Designing a nanobody against a plasmid stabilization system protein

The target, a plasmid stabilization system protein: MKYKAIVRHEAENDLKEAFSWYEDKRKGLGYDFLLQIDAGIRFIERNPKIHPEEYKRTRKHLIKRFPYKIIYLVEQEKIIVLAVIHSRRSSKIIKKRIEIS

The starting nanobody, numbered sequentially rather than by an antibody scheme: QWQLVESGGGLVQAGGSLRLSCTASGFTISSNDMGWYRQTAGNEREWVAWIDTGGSTSYADSVKGRFTISRDNAKNTVYLQMNSLKPEDTAVYYCAALPFSGSGPGFRMYWGQGTPVTVSS

Binding was never measured, and every structure and outcome here is a computed prediction.

Trial 1. What happens when the binder takes D33→M in CDR1 together with R108→Y in CDR3?

Prediction: The pair ranks worse than the starting design, which remains the reference, meaning the best design so far. Binder D33 originally grazes target Y31, while R108 forms a salt bridge with target E45 and lies near the like-charged R42. With both charges removed, the binder cannot be placed reliably, and neither swap can be blamed alone.

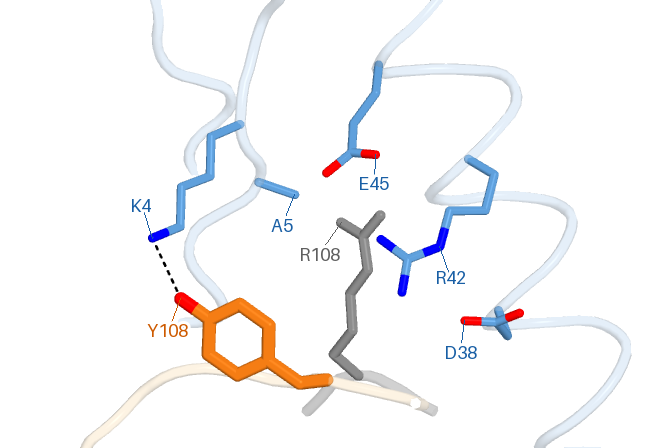
R108→Y, with the old side chain in gray, the new one in orange, and target K4, A5, D38, R42 and E45 in blue. Each close-up shows one of several predicted models, with close polar atoms joined by dashes; the text follows the consensus of the predictions, so the two can differ.

Trial 2. How does the binder respond to R108→K alone?

Prediction: The swap is tolerated, and the reference stays. Lysine only brushes target D38, the salt bridge to E45 goes, and the backbone of binder M109 loses its hydrogen bond to target R42. The salt bridge therefore seems dispensable, at least while the position stays positive.

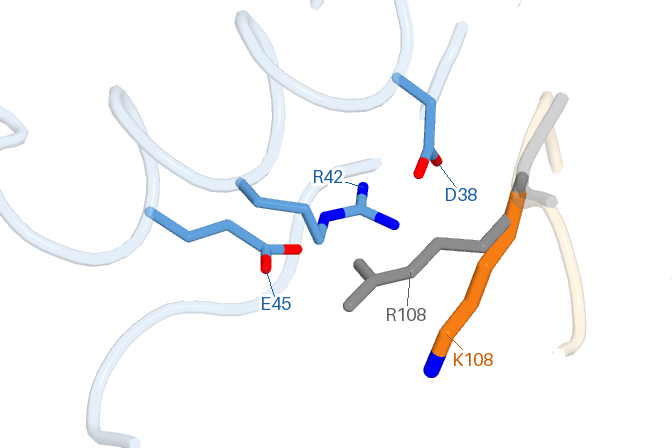
R108→K beside target D38, R42 and E45.

Trial 3. What comes of combining S58→I in CDR2 with F107→S in CDR3?

Prediction: The ranking hardly moves, and neither swap is kept. Binder F107 lies against a largely hydrophobic patch of target V7, L15, L34, I37, D38 and I41, whereas the small serine meets only E12. Meanwhile, position 58 trades a faint touch on target Y31 for packing against K27. Gains may offset losses, but the paired swaps leave that uncertain.

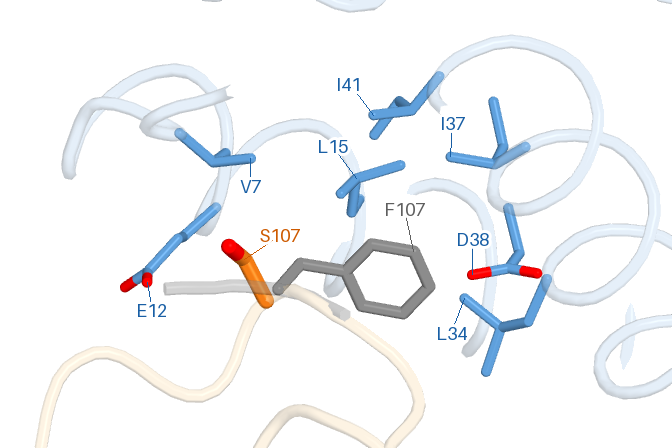
F107→S among target V7, E12, L15, L34, I37, D38 and I41.

Trial 4. What does F100→H do in the binder's CDR3?

Prediction: The variant is level with the reference and is not adopted. Phenylalanine rests on target K16 and L34, while the more polar histidine finds no lasting partner. The backbone of neighboring binder S101 gains a hydrogen bond to target K16, which may compensate.

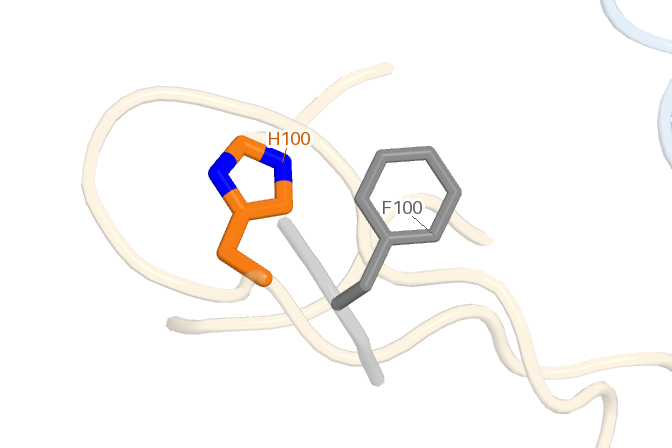
F100→H, with the old binder laid onto the new pose and no target residue near enough to draw.

Trial 5. Suppose the binder's ring at 107 gains a hydroxyl through F107→Y: what follows?

Prediction: This too is tolerated, without displacing the reference. Tyrosine keeps target V7 and L15 but gives up L34, I37, D38 and I41, and binder P99 takes over from L98 against target L34. At this stage, full coverage of the hydrophobic patch does not appear essential.

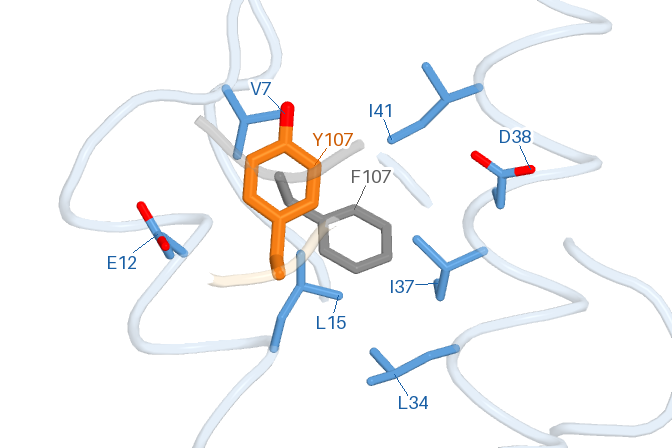
F107→Y with target V7, E12, L15, L34, I37, D38 and I41.

Trial 6. How do the CDR3 swaps L98→M and R108→E fare together?

Prediction: They are inferior by the score and are dropped. In the reference, binder L98 touches target L34 and R108 pairs with target E45; the variant has no dependable pose. Glutamate might be repelled by E45, which would fit the tolerance of lysine at 108, but the methionine could also be responsible.

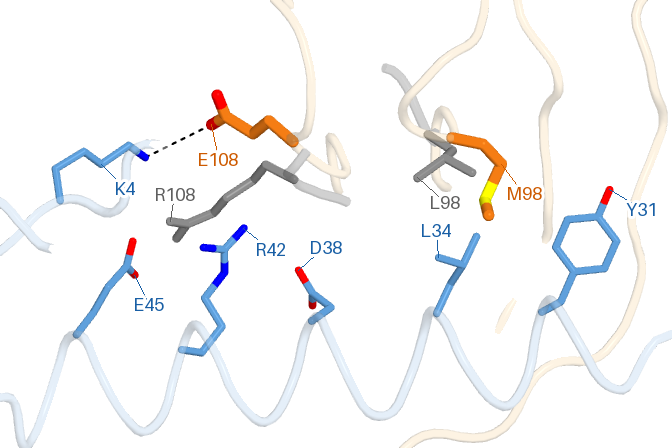
R108→E and L98→M with target K4, Y31, L34, D38, R42 and E45.

Trial 7. What is the effect of S58→N in the binder's CDR2?

Prediction: The modelled interface improves, and this variant becomes the reference. Serine has only a marginal contact with target Y31, and asparagine has no consistent one, but the pose shifts. Binder W50 moves from target Y31 to K27 and binder E44 settles against target K64, while binder Y37 loses its hydrogen bond to the Y31 backbone. Any benefit is presumably indirect, since the asparagine's own contacts do not explain it.

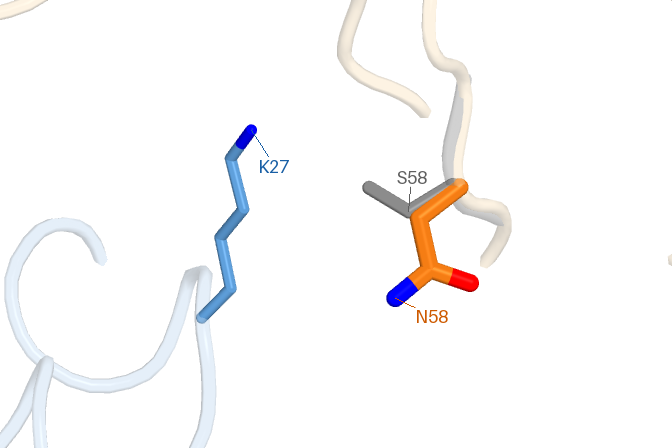
S58→N near target K27, with the old binder laid onto the new pose.

Trial 8. With N58 in place, what does G104→D bring to CDR3?

Prediction: The design ranks worse and is set aside. Neither residue holds a steady contact with the target. Elsewhere, binder W50 returns from target K27 to Y31, and binder R108 regains both its salt bridge to target E45 and its closeness to R42. These mixed changes offer no clear cause.

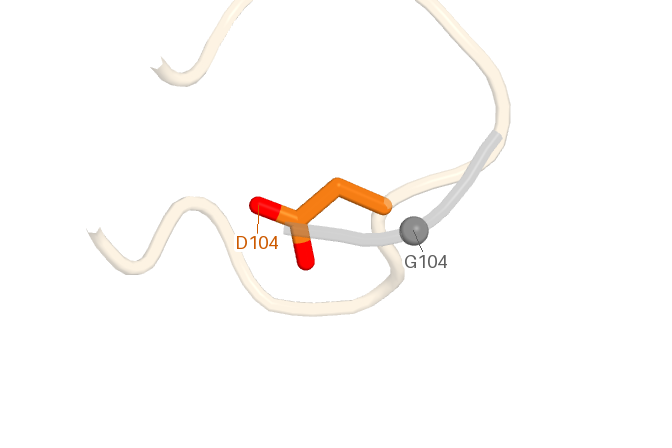
G104→D, with the old binder laid onto the new pose and no target residue within drawing range.

Trial 9. What if F100→M replaces a binder ring with a flexible chain?

Prediction: The modelled interface deteriorates, so F100 stays. In the current reference, its ring lies against target L15, K16, F19 and L34. Methionine merely skims K16, and the pose shifts. A broad, nonpolar ring probably fills this site better than a slender chain.

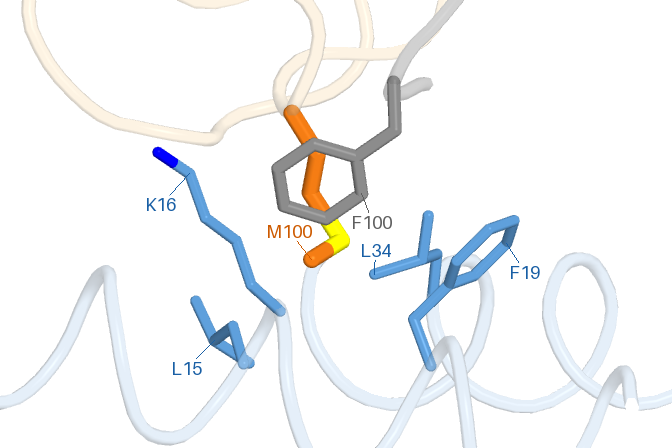
F100→M with target L15, K16, F19 and L34.

Trial 10. Where does the binder land with G104→D and F107→Y made together?

Prediction: The combination is superior by the score, and both swaps join N58 in the reference. Position 104 still has no stable target partner, and tyrosine meets target V7, E12 and L15 just as phenylalanine does in this pose, so the contacts do not account for the gain. Because G104→D alone ranks worse on the same reference, tyrosine appears to help when D104 is present.

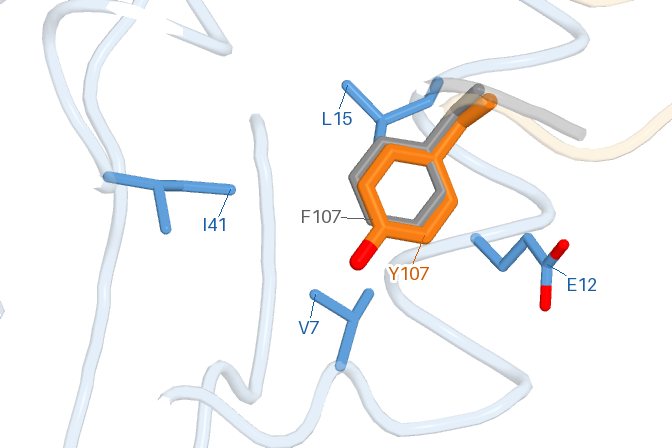
F107→Y beside target V7, E12, L15 and I41.

Trial 11. How does M109→R, late in the binder's CDR3, affect the design?

Prediction: It ranks far worse and is discarded. Methionine lies against target D38. Arginine, rather than pairing with that acid, reaches target L35 and hydrogen-bonds to the backbone of Y31, while binder E44 and D52 lose their packing on target K64 and K27, respectively. The long, charged side chain may disturb the fit more than its new bond repays.

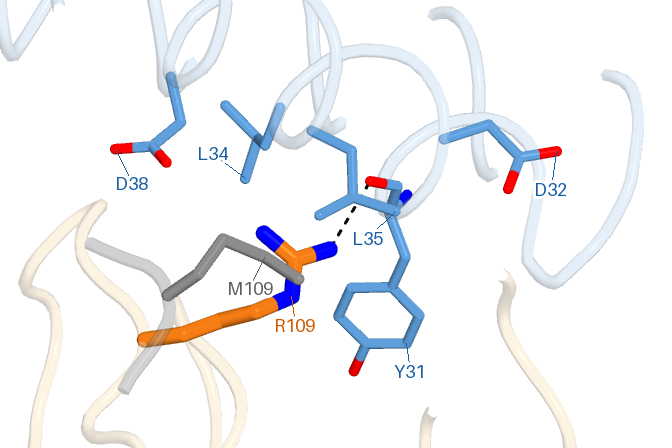
M109→R with target Y31, D32, L34, L35 and D38.

Trial 12. What does F100→M do in a binder that now carries D104 and Y107?

Prediction: The swap is severely damaging, and the reference holds. F100 again covers target L15, K16, F19 and L34, whereas the methionine variant yields no trustworthy pose. This strengthens the inference that the ring anchors this arrangement.

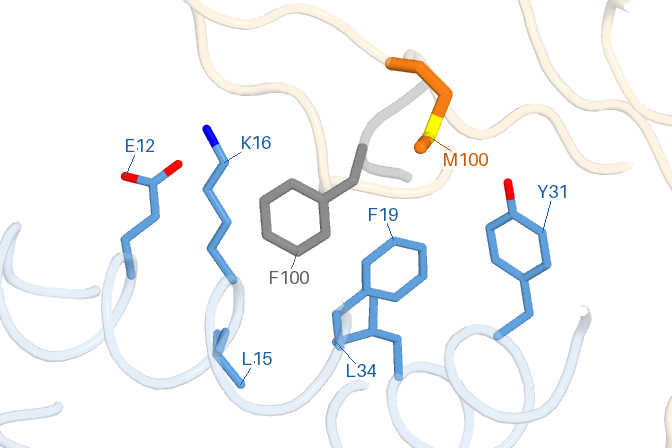
F100→M, with the variant laid onto the earlier design's pose, among target E12, L15, K16, F19, Y31 and L34.

Trial 13. And if L98→F places an aromatic ring near the start of CDR3?

Prediction: The design falls far below the reference, so leucine is retained. Binder L98 sits against target Y31, and with phenylalanine the complex cannot be modelled with confidence. The ring may be too bulky for this spot, though there are no new contacts to confirm that.

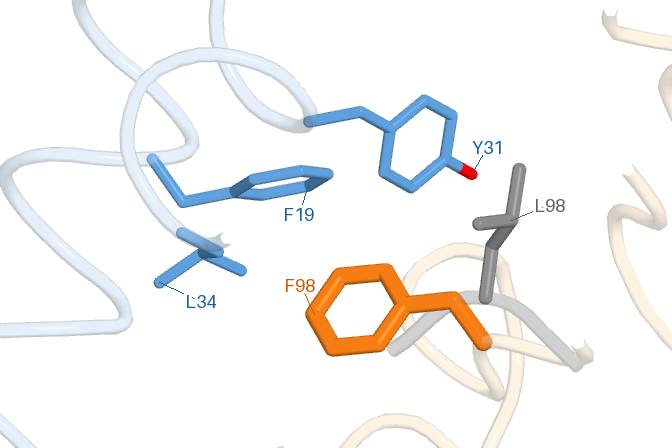
L98→F, with the variant laid onto the earlier design's pose, near target F19, Y31 and L34.

Trial 14. What results from P99→R, one step along the same binder loop?

Prediction: The swap is advantageous and is carried into the reference. Proline contacts target Y31 and L34, while arginine only just reaches E12. The pose shifts, bringing binder W47 onto target G28, W50 onto Y31 and L98 onto L34, as binder W50 and D52 leave target K27. Arginine may favor this reseating, since its own contact seems too slight to explain the gain.

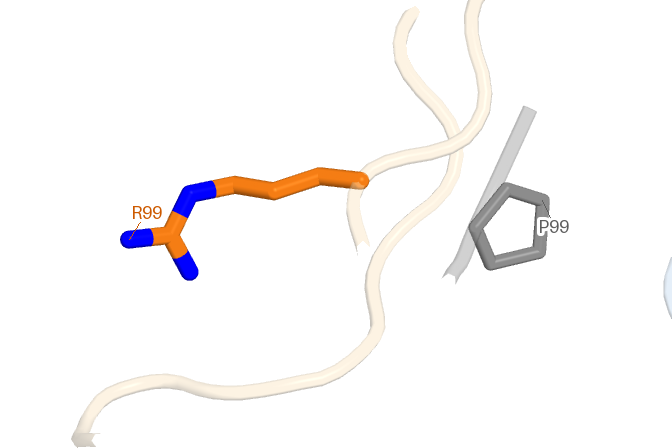
P99→R, with the old binder laid onto the new pose and no target residue close enough to show.

Trial 15. How does the same binder position take R99→N?

Prediction: The modelled interface deteriorates sharply, and R99 stays. Asparagine loses the light touch on target E12. Binder L98 also leaves target Y31, and Y107 exchanges target E12 and D38 for I41. Simply removing proline is apparently not enough; arginine's length or its positive charge near E12 may help position the loop.

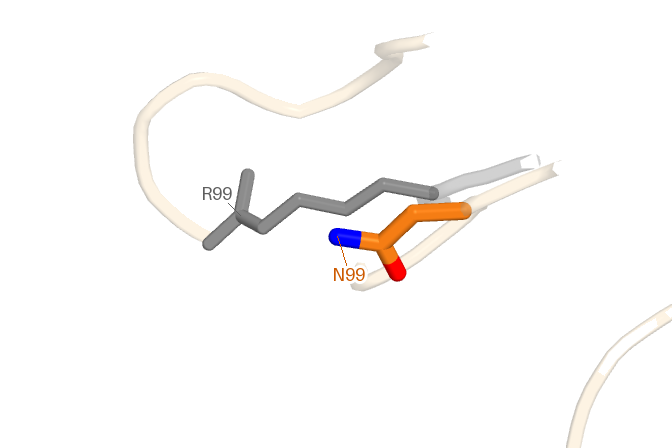
R99→N, with no target residue near enough to draw.

Trial 16. What happens when S101→G removes a small side chain from CDR3?

Prediction: The variant is inferior by the score and is not kept. Both residues hydrogen-bond to target E12 through the backbone, yet with glycine, binder G102 and Y107 lose their own backbone bonds to E12. The added flexibility plausibly loosens the loop around that glutamate.

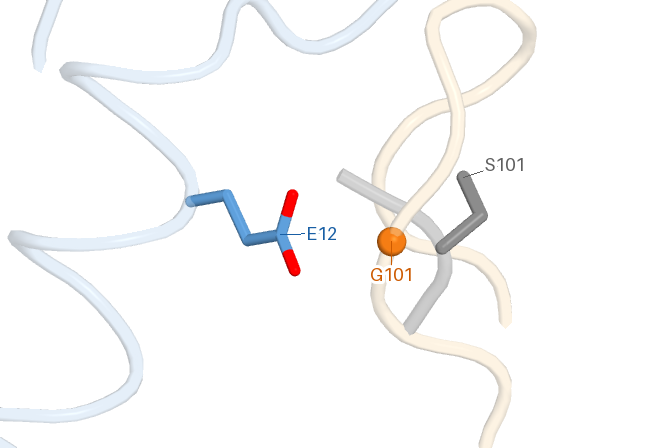
S101→G beside target E12.

Trial 17. What difference does a hydroxyl make in the binder swap F100→Y?

Prediction: It is damaging, and the reference is unchanged. Phenylalanine spans target E12, L15, K16 and L34, but tyrosine keeps only K16. The hydrogen bonds from binder D33 to target Y31 and from the G102 backbone to target E12 also disappear. A polar tip probably suits the target's leucines poorly in this pose, although the starting design tolerates histidine here.

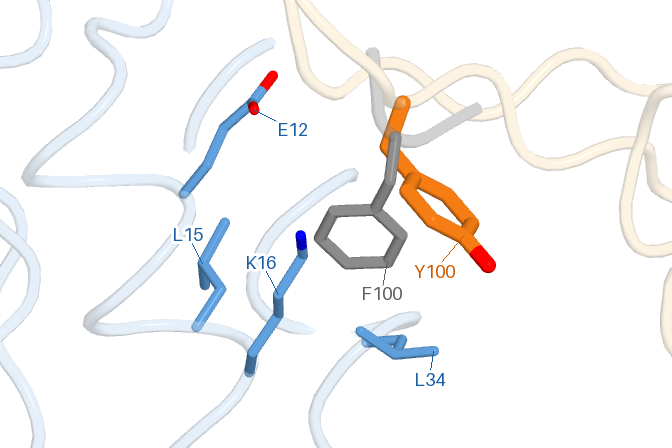
F100→Y with target E12, L15, K16 and L34.

Trial 18. How does the binder fare when Y107→F restores the original residue?

Prediction: It ranks better and becomes the reference. Phenylalanine keeps the packing on target V7, L15, L34, I37 and D38, along with the backbone hydrogen bond to E12. It gives up tyrosine's packing on E12 and its hydrogen bond to the L34 backbone. In this pose, burying a hydroxyl may cost more than that bond returns. Since tyrosine is neutral or helpful in earlier references, the preference seems to depend on how the loop sits.

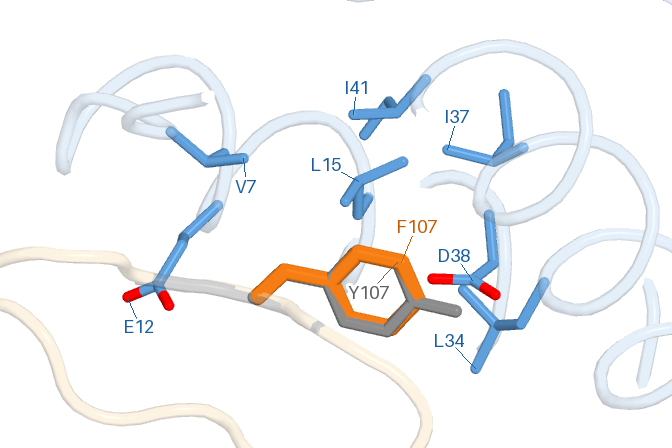
Y107→F among target V7, E12, L15, L34, I37, D38 and I41.

The best design overall carries S58→N, P99→R and G104→D, ranks far better than the start, and has a confidently predicted interface. Its sequence is: QWQLVESGGGLVQAGGSLRLSCTASGFTISSNDMGWYRQTAGNEREWVAWIDTGGSTNYADSVKGRFTISRDNAKNTVYLQMNSLKPEDTAVYYCAALRFSGSDPGFRMYWGQGTPVTVSS

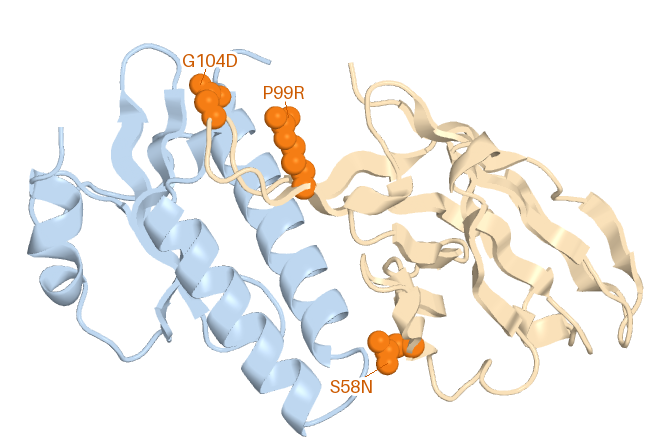
The whole final complex, with the target in pale blue, the binder in pale orange, and side chains that differ from the start as orange spheres.

For this target, the predictions favor a CDR3 that lays nonpolar side chains across the helical face around L15 and L34. Binder F100 covers target E12, L15, K16 and L34, and F107 covers V7, L15, L34, I37 and D38; in the later pose, phenylalanine outranks tyrosine at both positions. Beside them, binder L98 meets target Y31 and L34, and M109 rests on target D38 and bonds to it through the backbone. Outside that loop, the unvaried binder aromatics Y37, W47, W50 and W111 gather around target Y31 and L35, and binder D33 hydrogen-bonds to Y31.

The predictions also favor a loop shaped to offer its backbone, with binder S101, G102 and F107 bonding to target E12 and P105 to target V7. Arginine at 99, serine at 101 and asparagine at 58 are preferred, apparently for indirect reasons. Binder D104 ends up against target I6, but its own benefit is never isolated.

The swaps to avoid in the binder, by these predictions, are methionine or tyrosine at 100, phenylalanine at 98, asparagine at 99, glycine at 101 and arginine at 109. Keeping a positive residue at 108 looks prudent, though the evidence against removing it comes only from paired swaps.